Student: I want to learn what makes a nanobody better against one particular target, an integration host factor-like helix-two turn-helix domain-containing protein from Collinsella. Here is the target sequence: MMGNGRNGGPINNPVPKLTANQRREFLKCAKAARRRRSEMLDRVREGTLDLVDVFSMSDAGDVDVRRTRVFTLLRCVPGWGFARAQRLMRSLGISETRRVRGLGHNQRAAILEAVRRSA
And here is the nanobody we start from, 121 residues long: QVQLVETGGGSVQAGDSLTLSCAASERISRLIYIGWYRQVPGKEREPVAALYPRIDYINYADSVEGRFTISRDNAKNTMYLRMSSLKPEDTAVYYCAAVGRRSRTTAETYWGQGTQVTVSS

Structure prediction before any mutation:
């Protein structure tokens, strides 16, 4: 996550900002996390992971999966593009910014059923 | 039903190594997930290491990465956690957990009984 670029007020901020070394390490970790998530999503595009698998990974505590936006994930499902994914999420009242960790039980079930029917 | 049996826990000194085993009653290659959690009294269980056999993917908690190694022996149908450079903070009950499919739309989580690891400074 980007640091706040707005220094709107602190003439003397008593909390030190990250050092240059700490910033570099943060960016390296963020890049690695993005790569891992992209690899997981490729498995969904290929059909080697389905959404039951992904939700199970989230329940097991996988941070990369848990942070993934539901809209992004759904568009990786074979046969699911932007329009179909958007229609489903709108019909379920799920924001496009909703992350996997934030789905309720009923929302998961509805998504799984919709994907099952289109297969 | 997947049955999981942990062994290998014990008391060691900081800096020592210890290997935990988790024998599974079902083929590990068929599981969505098999891995390790740990729990300190009064705190929630936290994930330690995860193996996703179908995609050959391994993930570690930040606190153990570089020190712990998850592996498996398919012939023995057993998962291992080799813990090196142990710290007092690693003291916990360690649980093996697995997730298996029950249907095209359902999965179920199974837990072992837990094994105590104690690291003295």
């Amino acid at each position: 996550m980007m640091g706040n670029g707005r220094n709107g007020g602190p003439i003397n901020n008593p909390v030190p900002k990250l050092t240059a070394n700490q910033r570099r390490e943060f960016l390296k970790c963020a890049k690695a996390a993005r790569r891992r998530r992209s690899e997981m999503l490729d498995r969904v595009r290929e059909g080697t992971l389905d959404l039951v698998d992904v939700f199970s990974m989230s329940d097991a505590g996988d941070v990369d999966v848990r942070r993934t936006r539901v809209f992004t994930l759904l568009r990786c499902v074979p046969g699911w593009g932007f329009a179909r994914a958007q229609r489903l999420m709108r019909s379920l009242g799920i924001s496009e910014t909703r992350r996997v960790r934030g789905l309720g039980h009923n929302q998961r079930a509805a998504i799984l059923e919709a994907v099952r029917r289109s297969a | 039903q997947v049955q999981l049996v942990e062994t290998g826990g014990g008391s060691v000194q900081a800096g020592d190594s210890l290997t935990l085993s988790c024998a599974a009653s079902e083929r590990i290659s068929r599981l969505i997930y098999i891995g390790w959690y740990r729990q300190v009294p009064g705190k929630e269980r936290e994930p330690v290491a995860a193996l996703y056999p179908r995609i050959d993917y391994i993930n570690y908690a930040d606190s153990v990465e570089g020190r712990f190694t998850i592996s498996r022996d398919n012939a023995k149908n057993t998962m291992y956690l080799r813990m090196s450079s142990l710290k007092p903070e690693d003291t916990a009950v360690y649980y093996c957990a697995a997730v298996g499919r029950r249907s095209r739309t359902t999965a179920e989580t199974y837990w072992g009984q837990g094994t105590q690891v104690t690291v003295s400074s």
Where does the nanobody sit?

Tutor: On a patch of helices and the loops beside them. The target offers acidic residues there (D50, D53, D62), greasier ones (L49, V52, M57, A60) and some basic ones, such as R43. In the starting model, R54 in the binder's CDR2 and R101 in its CDR3 form salt bridges with D53, and R101 also pairs with D50. Y33 in CDR1 rests against A60, Y52 in CDR2 covers M57, I55 lies along R43 and L49, and N59 hydrogen-bonds to D62. Numbers simply count along each chain, not by an antibody scheme. Everything here, shapes and effects on binding alike, is computed from models, and no experiment has tested it.

Student: So each step is judged against the best design so far, the parent sequence. Step one makes two replacements, R54A in CDR2 and T105R in CDR3. How would you characterise their impact on the bound state?

Tutor: The bound state is predicted to be destabilised. In the parent sequence, R54 pairs with the target's D53, while T105 only grazes V52, L112 and R116. Neither new side chain is placed reliably by the model. A plausible reason is that alanine has no charge to offer D53, but the two changes came together, so the blame can't be divided. The parent sequence stays as it was.

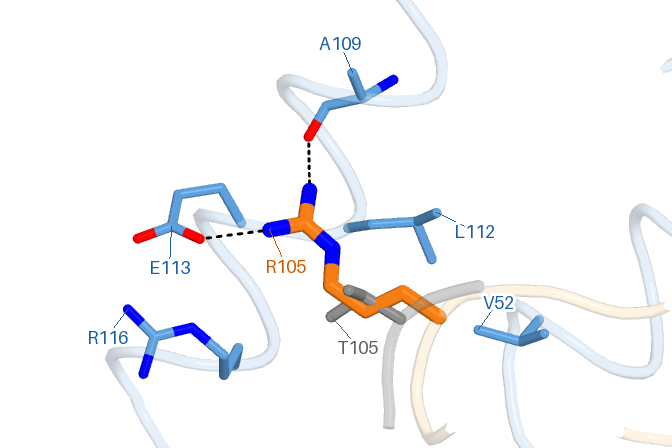
Close-up of T105R near the target's V52, L112 and R116, with the old side chain in gray, the new one in orange and the target's residues in blue. In every panel, a dashed line is a polar contact in that particular model; the discussion ignores those that don't recur across predictions.

Student: Step two is a single replacement in CDR2, I58T. True or false: relative to the parent sequence, it would favor binding to the target.

Tutor: False; predicted binding is about the same. I58 has no steady contact with the target, and neither does T58. Swapping a greasy side chain for a small polar one probably matters little where the target is out of reach. The replacement isn't carried forward.

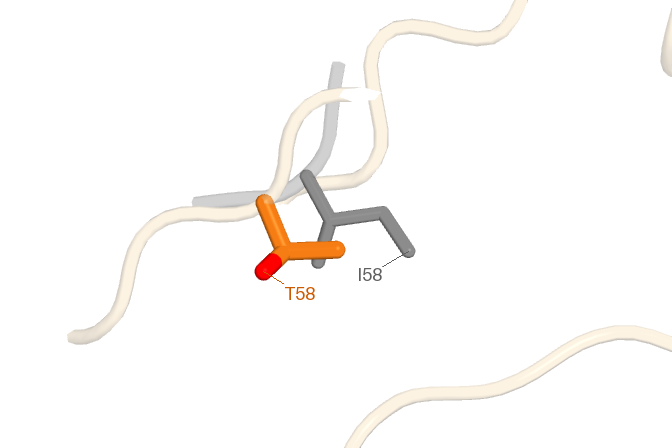
Close-up of I58T, with no target residue close enough to be drawn.

Student: Step three pairs R54K in CDR2 with R101S in CDR3. Is this variant better, worse or the same as the parent sequence for binding the target?

Tutor: Worse, according to the predictions. Both arginines start out in salt bridges: R54 with D53, and R101 with D50 and D53, while R101 also leans on V52. The model can't settle where K54 or S101 goes. Lysine at least keeps the positive charge, whereas serine is probably too short to stand in for R101. That is an inference, since no variant here separates the two. The parent sequence is still the starting one.

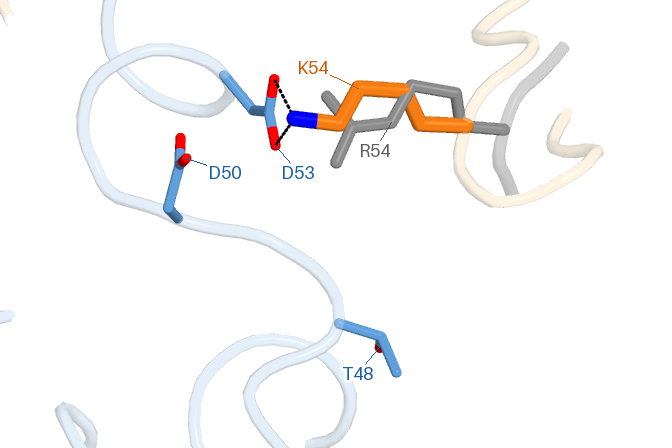
Close-up of R54K near the target's T48, D50 and D53.

Student: Step four is R102L, right next door in CDR3. What is the net effect on binding?

Tutor: No net effect to speak of is predicted. Unlike its neighbor R101, R102 has no steady contact with the target, and L102 finds none either. Losing a positive charge probably costs little when nothing on the target is using it. The parent sequence doesn't change.

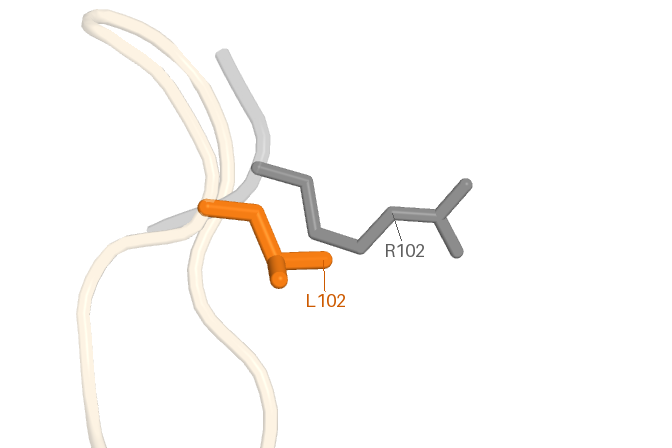
Close-up of R102L, with no target residue close enough to be drawn.

Student: Step five brings R54K again, this time with V99N in CDR3. How would you characterise the impact on the bound state?

Tutor: The bound state is predicted to be stabilised. K54 keeps the salt bridge with D53 and also lies against it. V99 made only slight contact with the target's S56, while N99 hydrogen-bonds to it, as a polar side chain can and valine's cannot. Around them, Y33 now reaches S56, Y52 reaches A60 and T105 reaches L112, although Y37 loses its hydrogen bond to the backbone of A60. The gain belongs to the pair, because neither was tried alone. Both replacements are carried forward, so the parent sequence now has K54 and N99.

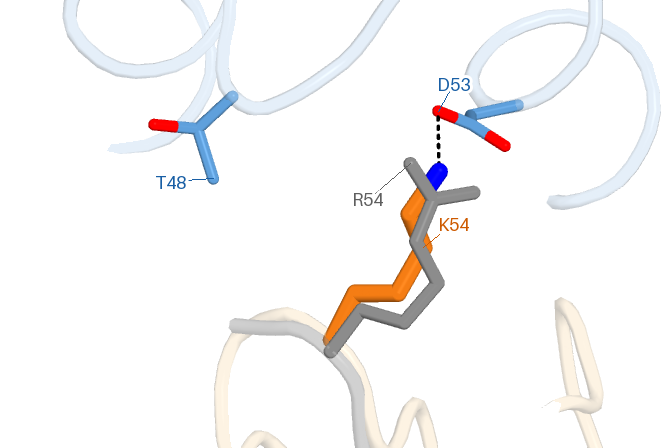
Close-up of R54K near the target's T48 and D53.

Student: Step six is Y33I in CDR1. True or false: relative to the new parent sequence, it would favor binding.

Tutor: False; it is predicted to disfavor binding. Y33 rests against S56 and A60, while I33 makes only light contact with S56, M57 and A60. Isoleucine is greasy but smaller and has no ring, so it probably covers less of this surface. I55 picks up M57, but Y52 loses A60, and T105 loses both L112 and R116. Y33 stays.

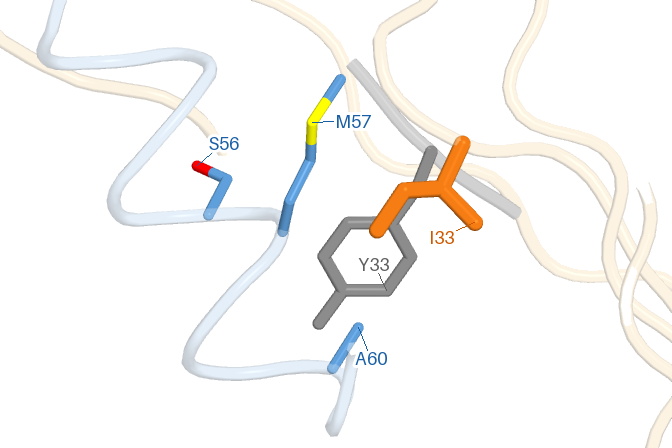
Close-up of Y33I near the target's S56, M57 and A60.

Student: Step seven is I34V, one position along in CDR1. Better, worse or the same?

Tutor: About the same, by prediction. Neither I34 nor V34 has steady contact with the target, and the two side chains are alike in character, which probably explains the flat result. Y52 does lose its contact with A60 in this model, without a noticeable penalty. The parent sequence keeps I34.

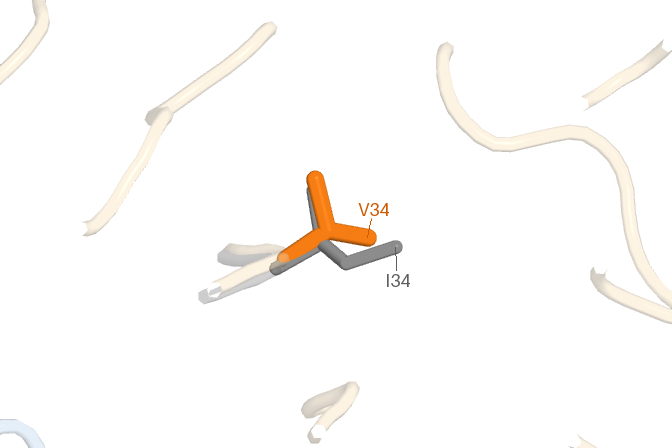
Close-up of I34V, with no target residue close enough to be drawn.

Student: Step eight changes three tyrosines at once: Y33E in CDR1, and Y52Q and Y57N in CDR2. What is the net effect on binding?

Tutor: A large net loss in predicted binding. In the parent sequence, Y33 covers S56 and A60, Y52 covers M57 and A60, and Y57 lies against R36. None of the three substitutes is positioned dependably. The likely problem is the loss of three broad aromatic side chains from one face, though the step can't say which one matters most. All three tyrosines remain.

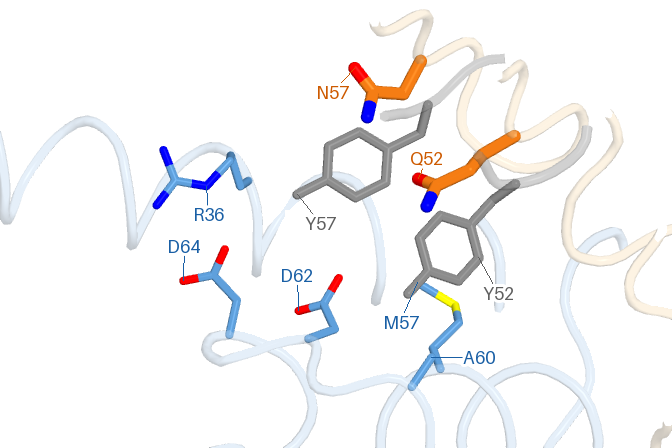
Close-up of Y52Q and Y57N near the target's R36, M57, A60 and D62.

Student: Step nine also has three replacements: I55V and Y57R in CDR2, and N99Q in CDR3. How would you characterise their impact on the bound state?

Tutor: The bound state is predicted to be destabilised, even though some contacts look attractive. R57 forms salt bridges with D62 and D64 and hydrogen-bonds to the backbone of R36. It also brings its positive charge close to R36's own, which may offset part of that benefit. Meanwhile V55 keeps L49 but loses R43, and Q99 touches S56 without the hydrogen bond N99 had. K54's backbone gains a hydrogen bond to R43, while Y33 loses S56 and T105 loses L112. Which replacement does the harm can't be told. The parent sequence stands.

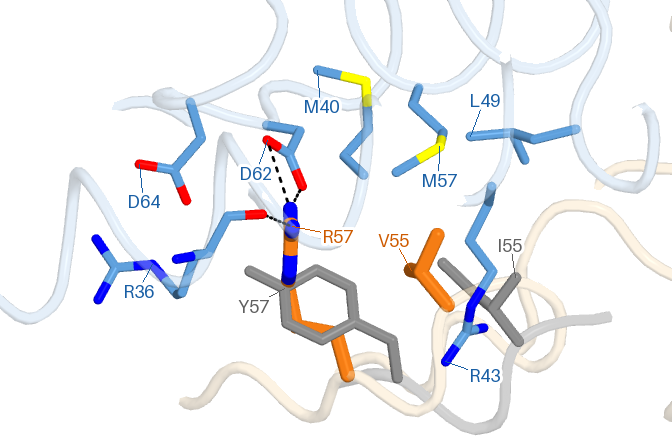
Close-up of Y57R and I55V near the target's R36, R43, L49, D62 and D64.

Student: Step ten combines I34V, I58T and a CDR3 replacement, T105I. True or false: relative to the parent sequence, this would favor binding.

Tutor: True, by prediction. I34V and I58T still have no steady contact with the target, and each was roughly neutral when tried alone, though I58T was tested on the starting sequence. That makes T105I the likeliest source of the gain, but it was never isolated. T105 and I105 both rest against L112 and R116, and isoleucine's larger, greasier side chain probably suits L112 better. N59 also gains a hydrogen bond to D62, while Y52 loses A60. All three replacements join the parent sequence.

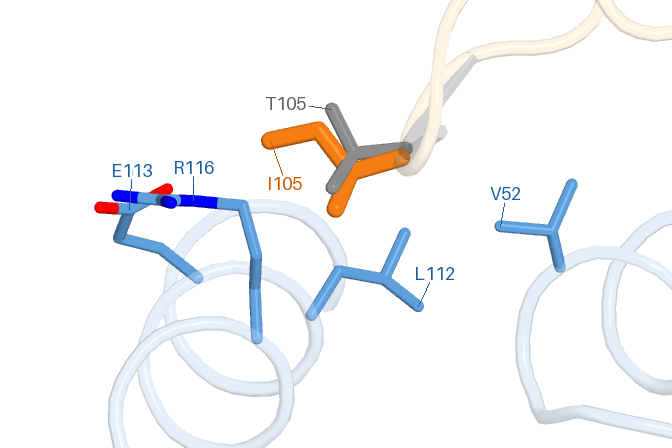
Close-up of T105I near the target's V52, L112 and R116.

Student: Step eleven is Y52F in CDR2, which removes only a hydroxyl. Is it better, worse or the same?

Tutor: Far better, by prediction. Y52 and F52 both rest against M57, so the direct contact looks much the same. Perhaps the ring suits greasy M57 better without its polar hydroxyl. Neighbors shift as well: K54 hydrogen-bonds to the backbone of T48, and Y57 now touches M57 and hydrogen-bonds to D62. In exchange, K54 no longer lies against D53, though it keeps the salt bridge, and N59 loses its bond to D62. These contacts don't fully account for so large a gain. F52 is carried forward.

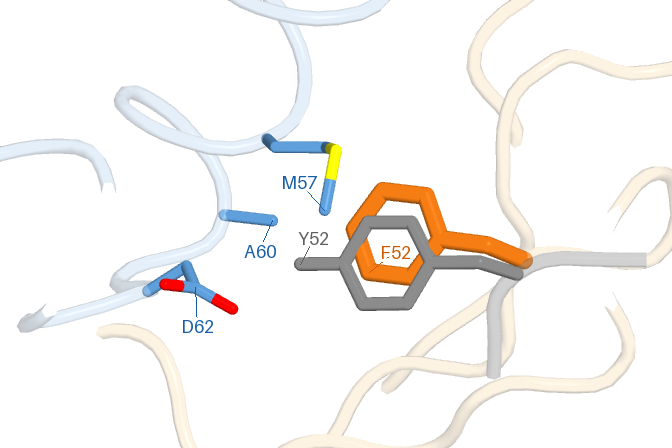
Close-up of Y52F near the target's M57, A60 and D62.

Student: Step twelve is at the same position, F52L. What is the net effect on binding?

Tutor: A large net loss, as modelled. L52 still rests against M57, and Y57 even gains contact with D62, so the contact list doesn't explain the drop. What has gone is the aromatic ring, and it may be the ring, rather than greasiness alone, that this spot rewards. F52 stays in the parent sequence.

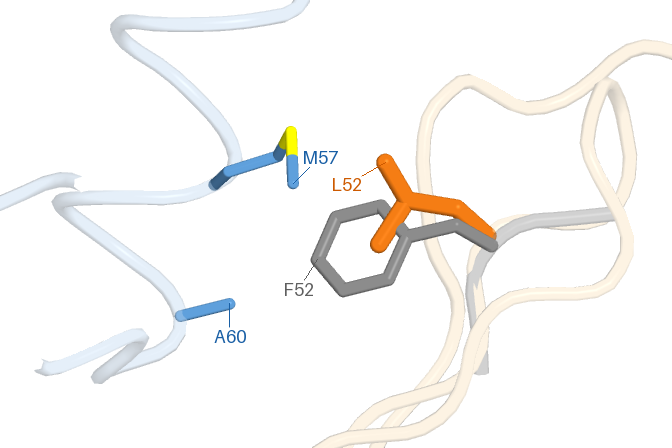
Close-up of F52L near the target's M57 and A60.

Student: Step thirteen replaces I32P and Y33G in CDR1 together with I55V in CDR2. How would you characterise the impact on the bound state?

Tutor: The bound state is predicted to be strongly destabilised. Before the change, I32 touches S56, Y33 covers S56 and A60, and I55 lies along R43 and L49. The model gives no trustworthy placement for any of the replacements. Glycine has no side chain with which to cover what Y33 covered, which is probably part of the trouble, but the three effects can't be separated. The parent sequence is unchanged.

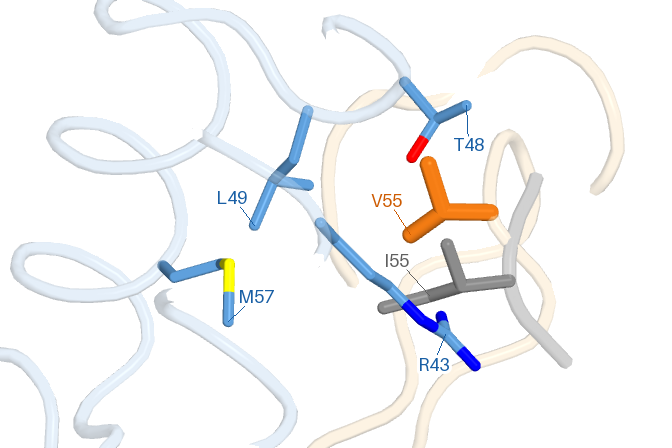
Close-up of I55V near the target's R43, L49 and M57.

Student: Step fourteen is R101Y in CDR3. True or false: relative to the parent sequence, it would favor binding.

Tutor: False; predicted binding is about the same. R101 has salt bridges to D50 and D53 and rests against V52. Y101 trades the salt bridges for hydrogen bonds to the same two aspartates, and it lies against D50 and V52. Tyrosine is probably large and polar enough to do arginine's work here without the charge. K54 loses its hydrogen bond to the backbone of T48, at no clear cost. R101 remains.

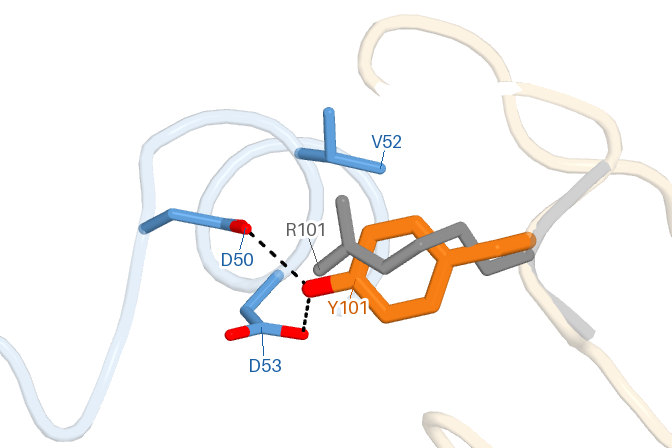
Close-up of R101Y near the target's D50, V52 and D53.

Student: Step fifteen has Y33N in CDR1 with N99L and R101V in CDR3. Better, worse or the same?

Tutor: Far worse, by prediction. Three working side chains go at once: Y33 against S56 and A60, N99 with its hydrogen bond to S56, and R101 with its salt bridges to D50 and D53. Where the new ones settle is uncertain. Valine's side chain can neither pair with those aspartates nor hydrogen-bond to them, which likely contributes, but the loss belongs to the trio. None is kept.

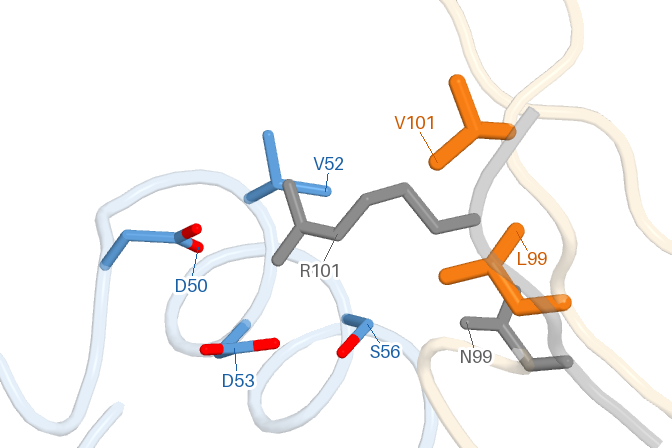
Close-up of R101V and N99L near the target's D50, V52, D53 and S56.

Student: Step sixteen joins Y33S in CDR1 with A107M in CDR3. What is the net effect on binding?

Tutor: A large net loss in predicted binding. M107 rests against V52 and S56, which A107 only grazed. F52 gains S56 and A60, and N59 hydrogen-bonds to the backbone of A60. But S33 keeps just a slight touch on S56, I32 loses S56, and Y37 loses its hydrogen bond to the backbone of D59. Serine is probably too small to fill tyrosine's place, though A107M's own effect stays unknown. The parent sequence is kept.

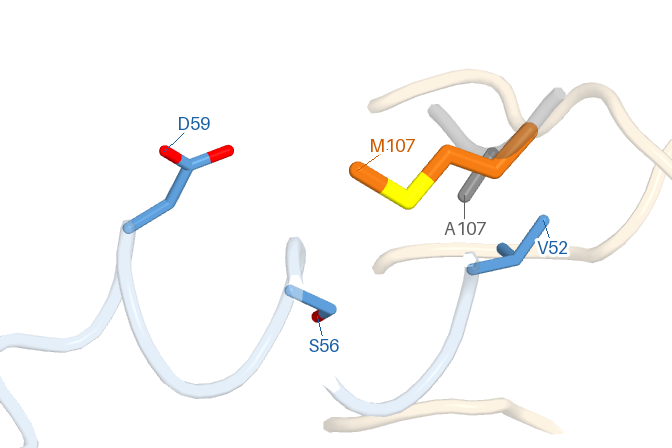
Close-up of A107M near the target's V52, S56 and D59.

Student: Which design comes out on top, then?

Tutor: The parent sequence set at step eleven. It carries I34V, Y52F, R54K, I58T, V99N and T105I, and it is predicted to bind far better than the starting design. Here it is in full: QVQLVETGGGSVQAGDSLTLSCAASERISRLIYVGWYRQVPGKEREPVAALFPKIDYTNYADSVEGRFTISRDNAKNTMYLRMSSLKPEDTAVYYCAANGRRSRITAETYWGQGTQVTVSS

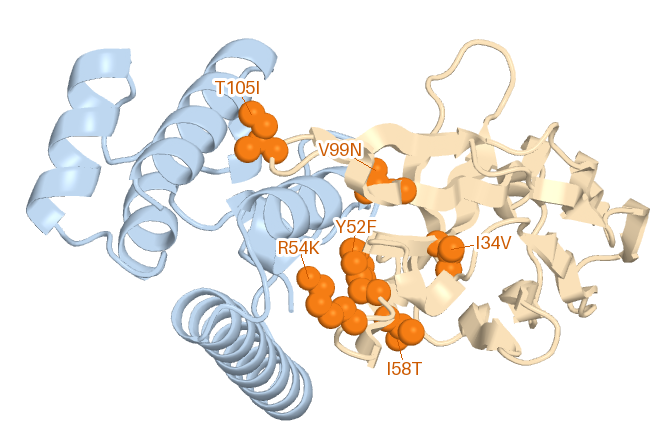
The whole final complex, with the target in pale blue, the binder in pale orange and the side chains that differ from the start as orange spheres.

Student: What does this target want from a binder?

Tutor: The predictions favor aromatic side chains over S56, M57 and A60. Position 33 wants tyrosine: isoleucine lost on its own, and glutamate, glycine, asparagine and serine all appeared in losing combinations. Position 52 wants a ring, with phenylalanine ahead of tyrosine and leucine far behind. Tyrosine also looks sensible at 57, since arginine and asparagine there came only in losing groups.

Facing D50 and D53, the binder needs side chains that can answer acid. Lysine at 54 keeps the salt bridge with D53, and arginine or tyrosine serves about equally at 101. Avoid small or greasy substitutes at these two positions, though alanine at 54 and serine and valine at 101 were tested only alongside other changes.

At 99, asparagine suits S56, though its gain came together with R54K. At 105, isoleucine probably suits L112, while arginine there was part of a losing pair. Isoleucine at 55 is worth keeping, as valine appeared only in losing sets. The changes tried at 34, 58 and 102, which don't steadily touch the target, made little difference alone, so effort is better spent on the positions that do.